# Designing an antibody against a MoaF-like protein

A tryptophan sits on one strand of this binding site, in the company of other aromatic and aliphatic side chains and several polar loops. The target is a MoaF-like domain-containing protein from an Acidobacteriota bacterium, and the binder is an antibody Fv. Every structure and binding outcome here comes from computation, not measurement.

Target sequence: MNSVQEAQRMNPLSGKTIRWRFVDDPIGGSYEHSFNEDGSVTWRITEGQYKGATATEKSYAGVKVNDRTWAVSYLGAAGHTLTVVLNLDDGRAVGFASNDKSWYALSGTFEVFN

Starting antibody: VH: QVQLVQSGAEVKKPGASVKVSCKASGFSFTNVLIHWVRQAPGQRLEWMGWISLESGVTIYDAKFQGRVTITRDTSASTAYMELSSLRSEDTAVYYCARRLLGLDAFDVWGQGTLVTVSS VL: DIVMTQSPDSLAVSLGERATINCKSSQSPNGYLNVGNDVAWYQQKPGQPPKLLIYWTSTRFSGVPDRFSGSGSGTDFTLTISSLQAEDVAVYYCKQGTVFPTFGGGTKVEIK

Backbone model:
């Protein structure tokens, strides 16, 4: 019971802001995600035609793959799920954006900020 | 019966604000977005933004960032769109439209609200 | 920028003949935020809100006559009216994108 909640609080991304870029993403060249301490996640588009667009999604989950690799996932209010695996050693980000009909593979890089 | 009913036509002076209401009935707010789309006379449809009726999460098109505010009042089953610093080119019919998550389309539209901006 | 371009801007078709409307996006919207490159088609008559005809590229919305069909994939999409009726005189719009929807410029369909 409490071990699951404790594992969530030990997420190294909690309280952090991450900038990531995905190859061939037409909406924006770069995004920032703030993984808030209350369990919500705020995203903001930092480049491209929708620069400055932002939303705070109700919750996210972090799952440990190993000491240097974490998966994060959230359900967006627009009905899609973003799941990204972050390699903290080399700054690679891979994952999927999906909805109830389709999916799109994501590949790119990330940087962590305070 | 599923429907969206909007507030009536507005006449505004440049620099003012307008707030249009969109009352929803006949459906659950779970997994529902309300989009706002406007259409100037003789022009194409122009998307402005949306709100999740369930969560209150909002997204705005960059063109309207800083001038538009979309809100909802769940107890009144109503979404609102407020546009500030009005100019003559904001004269348009403003629509609200429902999107069910996963549909990728607007299946129910409000009747439209004409907003006229003139001095 | 993602731009949806409809062609033609206007179309005159004899009653009972085929009307074909094309919609092309400048690039696929698929990525982190916009998942899905399906297109929806809307019909709009003067003084009325738009009305949904086709969603998921080719699925007719409830109550839409069989003469309306949609097709396409990726960035190229088509709405076809197989046998134009007088009540089909309207402006037709395509729309792509989920989080950030983008409308085409519209195609006016008239009786020749």
């Amino acid at each position: 019971m409490n071990s699951v909640q404790e594992a969530q609080r030990m997420n190294p991304l909690s309280g952090k802001t991450i900038r990531w870029r995905f190859v061939d993403d037409p909406i924006g060249g770069s995004y920032e995600h703030s993984f808030n301490e209350d369990g919500s996640v705020t995203w903001r588009i930092t480049e491209g035609q929708y620069k400055g667009a932002t939303a705070t999604e109700k919750s996210y989950a972090g799952v440990k793959v190993n000491d240097r690799t974490w998966a994060v996932s959230y359900l967006g209010a627009a009905g899609h799920t973003l799941t990204v695996v972050l390699n903290l050693d080399d700054g690679r980000a891979v994952g999927f954006a999906s909805n109830d009909k389709s999916w799109y593979a994501l590949s790119g890089t990330f940087e962590v900020f305070n | 019966q599923v429907q969206l009913v909007q507030s009536g036509a507005e006449v505004k002076k440049p620099g003012a604000s307008v707030k249009v209401s969109c009352k929803a009935s006949g459906f659950s707010f779970t997994n529902v977005l309300i989009h706002w789309v406007r259409q100037a006379p003789g022009q194409r449809l122009e998307w402005m933004g949306w709100i999740s009726l369930e969560s209150g999460v909002t997204i705005y098109d960059a063109k309207f960032q800083g001038r538009v505010t979309i809100t909802r009042d769940t107890s009144a089953s109503t979404a609102y769109m407020e546009l500030s610093s009005l100019r003559s080119e904001d004269t348009a019919v403003y629509y609200c439209a429902r999107r069910l998550l996963g549909l990728d389309a607007f299946d129910v539209w409000g009747q439209g609200t004409l907003v006229t901006v003139s001095s | 920028d993602i731009v949806m371009t409809q062609s033609p801007d206007s179309l005159a078709v004899s009653l009972g003949e085929r009307a074909t409307i094309n919609c092309k996006s400048s690039q696929s919207p698929n990525g982190y935020l916009n998942v899905g490159n399906d297109v929806a088609w809307y019909q709009q008559k003067p003084g009325q809100p738009p009305k949904l005809l086709i969603y998921w590229t080719s699925t007719r919305f409830s109550g839409v006559p069989d003469r309306f069909s949609g097709s396409g994939s990726g960035t190229d999409f088509t709405l076809t009216i197989s046998s134009l009726q007088a009540e089909d005189v309207a402006v037709y719009y395509c729309k792509q994108g989920t989080v950030f929807p983008t409308f085409g410029g519209g195609t006016k369909v008239e009786i020749k």

Numbering is sequential along each chain, and residues without a chain label belong to the target. Each variant is made from, and compared with, the parent: the best design so far.

1. What follows from heavy-chain Ser55Asn+Thr58Ile with light-chain Phe100Trp? Prediction: the modelled interaction gets weaker. In the parent, light-chain Phe100 rests against Ile27, Ile45, Tyr50 and Ala53, while heavy-chain Ser55 meets Lys58. Tryptophan may fit that hydrophobic patch less well, but the variant has no reliable modelled pose to check.

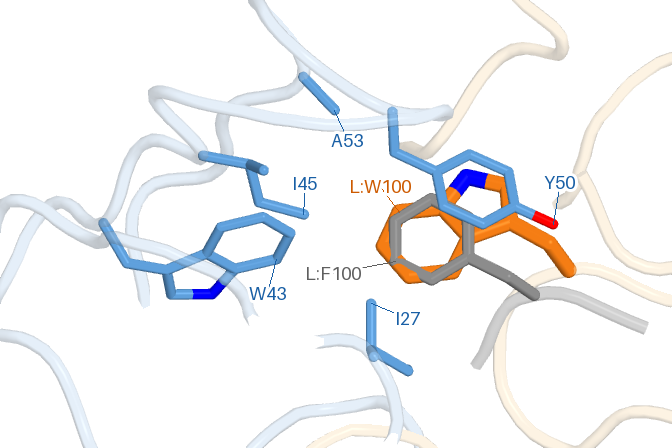
Light-chain Phe100Trp, with the old side chain gray, the new one orange, and target Ile27, Trp43, Ile45, Tyr50 and Ala53 blue. Dashes in these pictures mark polar contacts in a single prediction; the text counts only contacts that most of the models share.

2. How does heavy-chain Ser52Glu fare with light-chain Gly31Pro+Asp38Tyr? Prediction: the modelled interaction gets much weaker. Tyrosine cannot keep the salt bridge from light-chain Asp38 to Lys101, and proline restricts a backbone that glycine leaves flexible. Either could matter, though the variant cannot be placed with confidence.

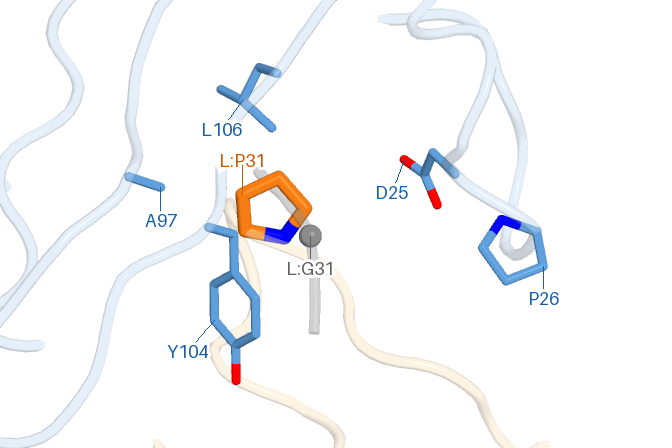
Light-chain Gly31Pro beside target Asp25, Pro26, Ala97, Tyr104 and Leu106.

3. What about light-chain Asn30Tyr+Tyr32His+Val99Asn? Prediction: the set is predicted to weaken binding. Light-chain Tyr32 lies among Phe22, Tyr31, Leu82 and Leu106 and hydrogen-bonds to His33 and Tyr74. Histidine may be too polar for these largely hydrophobic surroundings, but the new contacts are uncertain and the other mutations may contribute.

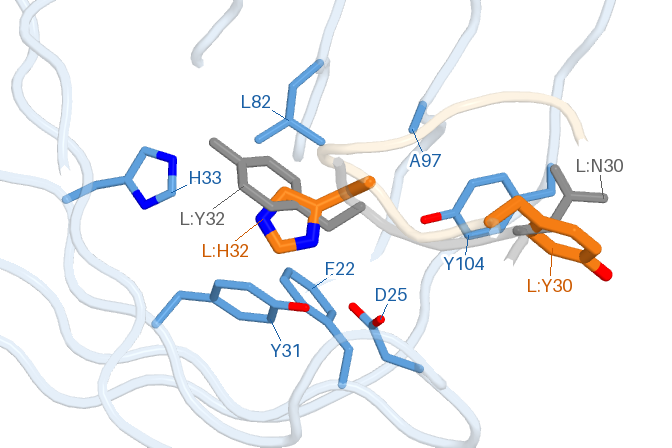
Light-chain Asn30Tyr+Tyr32His with target Phe22, Tyr31, His33, Leu82 and Tyr104.

4. What happens with heavy-chain Ser55Tyr and light-chain Gly36Lys+Phe100Tyr? Prediction: the combination is predicted to be very damaging. It adds a hydroxyl to the ring that faces Ile27 and Ile45, and a long, charged side chain near Ser102. Burying polar groups without partners is costly, although no dependable pose shows whether that happens here.

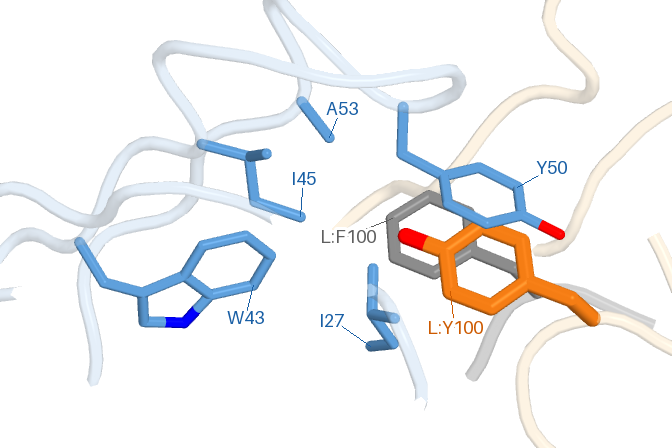
Light-chain Phe100Tyr among target Ile27, Trp43, Ile45, Tyr50 and Ala53.

5. How does the interface respond to light-chain Gly31Lys+Val35Lys+Asp38Glu? Prediction: modelled binding is greatly reduced, so the starting design remains the parent. Light-chain Val35 fits against Ala97, Ser98 and Asn99, where lysine may be too long. Glutamate keeps the charge facing Lys101 but changes its reach. The resulting geometry is unresolved.

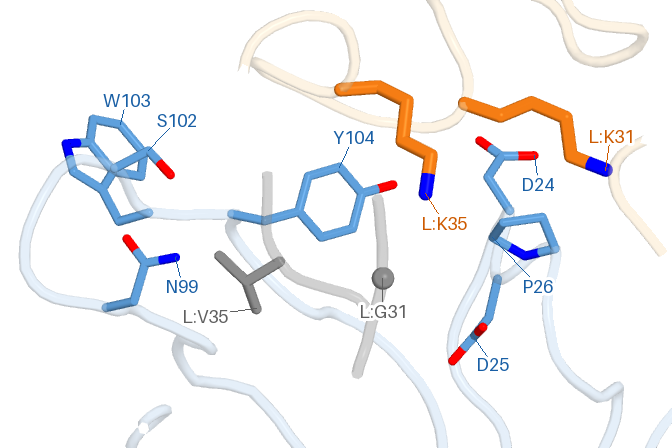
Light-chain Gly31Lys+Val35Lys, overlaid on the parent's pose, near target Asp25, Pro26, Asn99 and Tyr104.

6. What comes of heavy-chain Gly102Arg with light-chain Tyr32Val+Val35Pro? Prediction: the modelled interaction gets stronger, and all three mutations carry forward. Light-chain Val32 keeps the contacts with Phe22, Tyr31, Leu82 and Leu106 and the backbone hydrogen bond to Asp25, while giving up the bonds to His33 and Tyr74. Light-chain Pro35 loses a backbone hydrogen bond to Asn99 but stays against that stretch and adds His80. Heavy-chain Arg102 reaches Asp100, while heavy-chain Asp104 loses its salt bridge to Lys101. Compact nonpolar packing may outweigh the lost bonds, though no single mutation can take the credit.

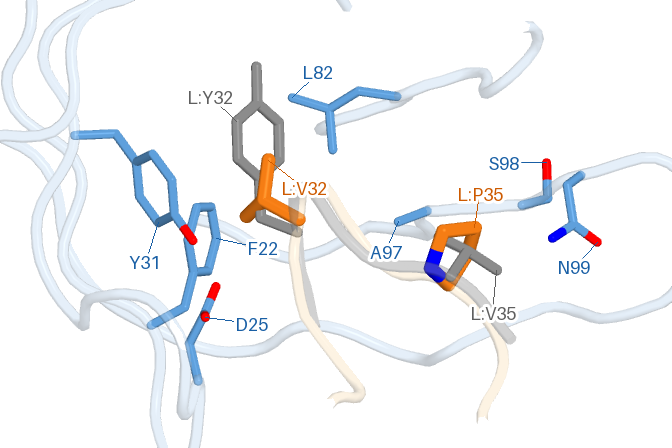
Light-chain Tyr32Val+Val35Pro with target Phe22, Asp25, Tyr31, Leu82, Ala97, Ser98 and Asn99.

7. What does light-chain Pro29Met do alone? Prediction: it is predicted to be advantageous, and it joins the parent. Methionine, like proline, only grazes Pro26 and Ile27, so its own contacts do not explain the gain. Light-chain Trp56 acquires a backbone hydrogen bond to Lys101, perhaps because removing proline lets the interface settle differently.

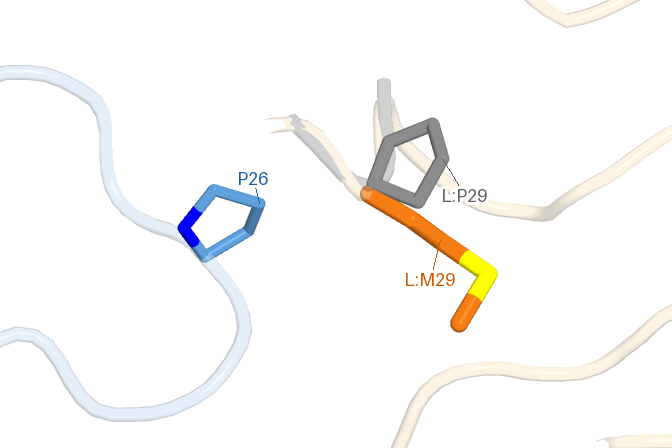
Light-chain Pro29Met next to target Pro26.

8. Where does heavy-chain Leu33Asp with light-chain Ser28Arg+Asn34Gly lead? Prediction: modelled binding is far weaker. Heavy-chain Leu33 covers Ala78, whose methyl group offers nothing to a carboxylate. The two light-chain positions only brush the target, though glycine could loosen their loop. Without a trustworthy pose, both explanations are tentative.

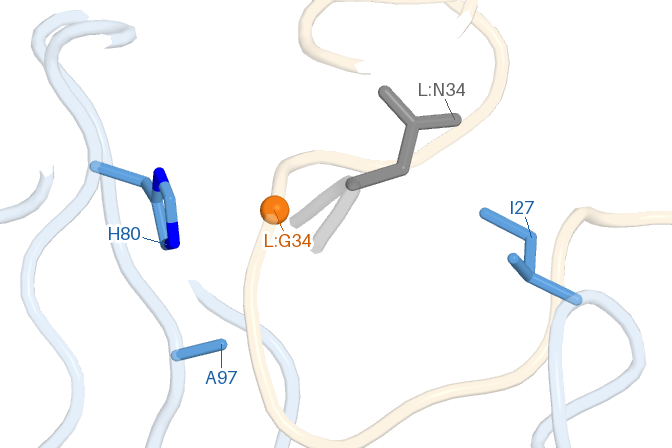
Light-chain Asn34Gly, overlaid on the parent's pose, with target Ile27, His80 and Ala97.

9. What is the effect of light-chain Leu33Phe? Prediction: modelled binding is essentially unchanged, and the parent keeps leucine. Phenylalanine retains Tyr31, Trp43, Ile45 and His80 as neighbors and adds Ile27. Elsewhere, light-chain Pro35 trades His80 for Trp103, and light-chain Asp38 loses its packing against Lys101. This pocket appears to accept either hydrophobic side chain.

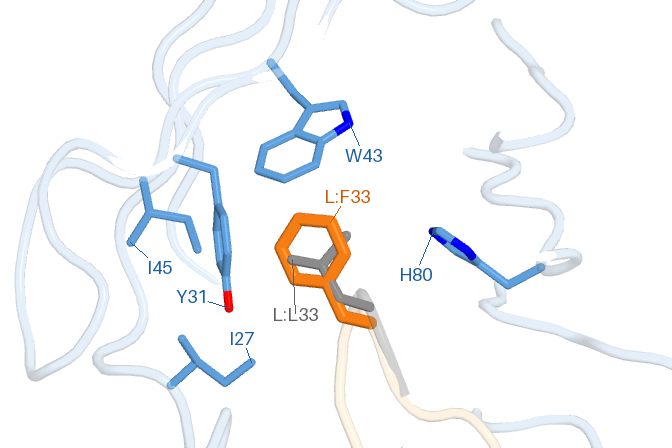
Light-chain Leu33Phe among target Ile27, Tyr31, Trp43, Ile45 and His80.

10. How does light-chain Gly31Asn+Leu33Gln+Phe100Leu compare? Prediction: it is predicted to weaken binding sharply. Light-chain Gln33 forms hydrogen bonds to His33, Trp43, Tyr74 and His80, and light-chain Asn31 meets Ile27. However, light-chain Leu100 loses phenylalanine's contacts with Ile27 and Ile45, and light-chain Val32 loses its backbone bond to Asp25. The new bonds may not repay the lost packing and the cost of stripping water from glutamine.

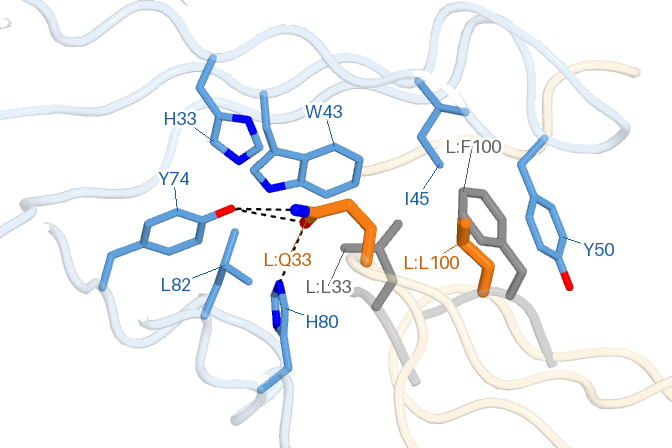
Light-chain Leu33Gln+Phe100Leu with target His33, Trp43, Ile45, Tyr50, Tyr74 and His80.

11. What results from heavy-chain Arg102Tyr with light-chain Ser28Met+Phe100Leu? Prediction: the modelled interaction gets much weaker. No convincing pose emerges. Of the replaced residues, only light-chain Phe100 has substantial target contacts in the parent, making the loss of its ring a plausible but unproven cause.

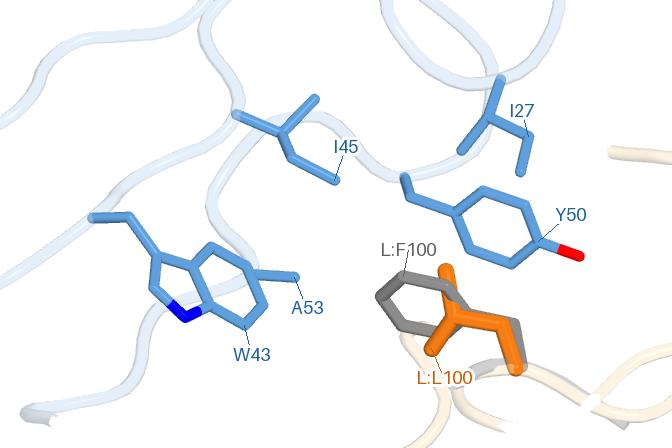
Light-chain Phe100Leu, overlaid on the parent's pose, with target Ile27, Trp43, Ile45, Tyr50 and Ala53.

12. And heavy-chain Arg102Ser with light-chain Ser28Glu+Phe100Val? Prediction: these mutations are predicted to be highly damaging. Light-chain Val100 still touches Ile27 and Tyr50 but misses Ile45 and Ala53, and light-chain Leu33 loses Tyr31 and Trp43. The other two mutated positions stay peripheral, suggesting that the short valine unsettles packing beyond its own patch.

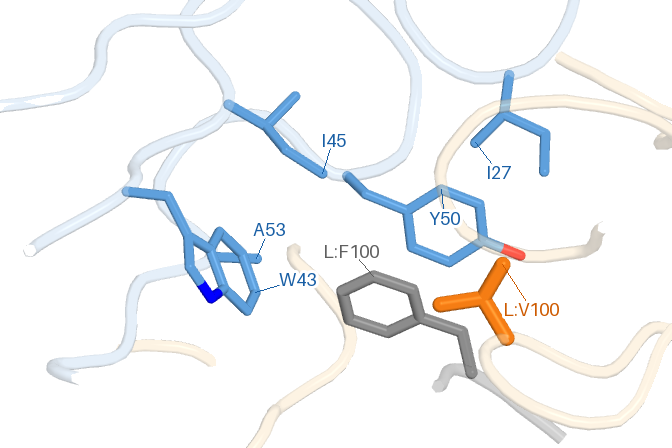
Light-chain Phe100Val with target Ile27, Trp43, Ile45, Tyr50 and Ala53.

13. How does heavy-chain Thr58Ile fare with light-chain Asn30Arg+Pro101Thr? Prediction: the set is predicted to strengthen binding, and this variant becomes the parent. Light-chain Arg30 lies against Tyr104, as asparagine does in the previous parent. Tyr104 now also makes backbone hydrogen bonds with light-chain Gly31 and Val32 and touches light-chain Pro35. This closer engagement may outweigh a few lost contacts, including that of light-chain Phe100 with Ile27. Heavy-chain Ile58 only skims Thr54 and light-chain Thr101 has no lasting target contact, but either could act indirectly.

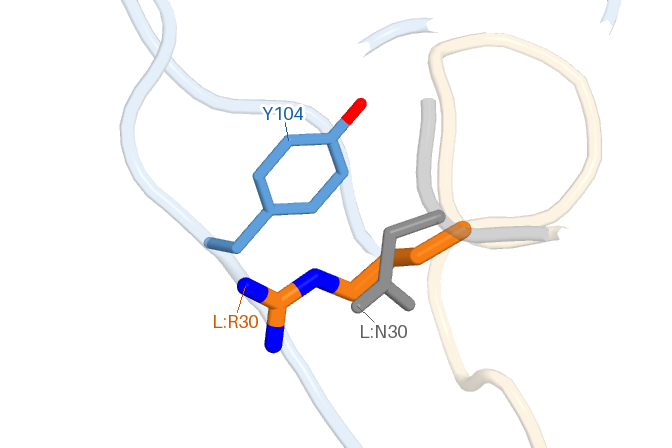
Light-chain Asn30Arg beside target Tyr104.

14. What happens with heavy-chain Glu54Gln+Ile59Val and light-chain Gly31Leu? Prediction: they are predicted to be tolerated, with no clear gain, so the parent stays. Light-chain Leu31 keeps the backbone bond to Tyr104 and adds packing against Pro26, Ile27 and Tyr50, while heavy-chain Val59 still meets Trp43. Losses elsewhere, including the bond from light-chain Trp56 to Lys101, may cancel the additions.

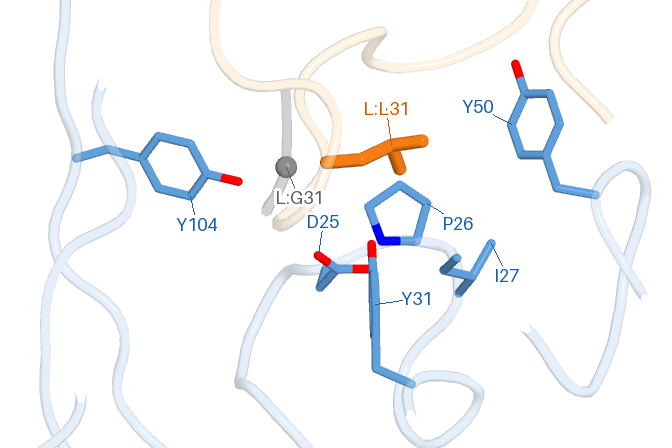
Light-chain Gly31Leu with target Asp25, Pro26, Ile27, Tyr31, Tyr50 and Tyr104.

The best design overall is variant 13, whose predicted binding is much stronger than that of the starting antibody. It carries heavy-chain Thr58Ile+Gly102Arg and light-chain Pro29Met+Asn30Arg+Tyr32Val+Val35Pro+Pro101Thr, and its interface is modelled with confidence.

Final antibody: VH: QVQLVQSGAEVKKPGASVKVSCKASGFSFTNVLIHWVRQAPGQRLEWMGWISLESGVIIYDAKFQGRVTITRDTSASTAYMELSSLRSEDTAVYYCARRLLRLDAFDVWGQGTLVTVSS VL: DIVMTQSPDSLAVSLGERATINCKSSQSMRGVLNPGNDVAWYQQKPGQPPKLLIYWTSTRFSGVPDRFSGSGSGTDFTLTISSLQAEDVAVYYCKQGTVFTTFGGGTKVEIK

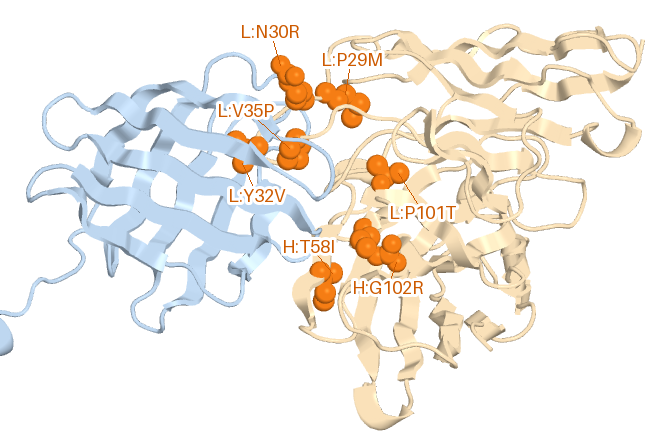
The final complex, with the target pale blue, the antibody pale orange and the side chains that differ from the start as orange spheres.

The predictions favor a binder that engages this target largely through nonpolar side chains on the first light-chain binding loop. That means light-chain Val32 against Phe22, Tyr31, Leu82 and Leu106, leucine or phenylalanine at light-chain position 33 beside Trp43, and compact light-chain Pro35 along Ala97 to Asn99. Methionine is preferred to proline at light-chain position 29, and the loop makes backbone hydrogen bonds with Asp25 and Tyr104.

Around this loop, the favored design keeps light-chain Phe100 against Ile45, Tyr50 and Ala53, acidic light-chain Asp38 opposite Lys101, and hydrophobic heavy-chain Leu33, Trp50 and Leu101 over Ala78. The predictions argue against replacing light-chain Phe100 or Asp38, and against putting polar or charged side chains at the hydrophobic contacts, even when they add hydrogen bonds. These cautions come from variants with several mutations, so each remains an inference.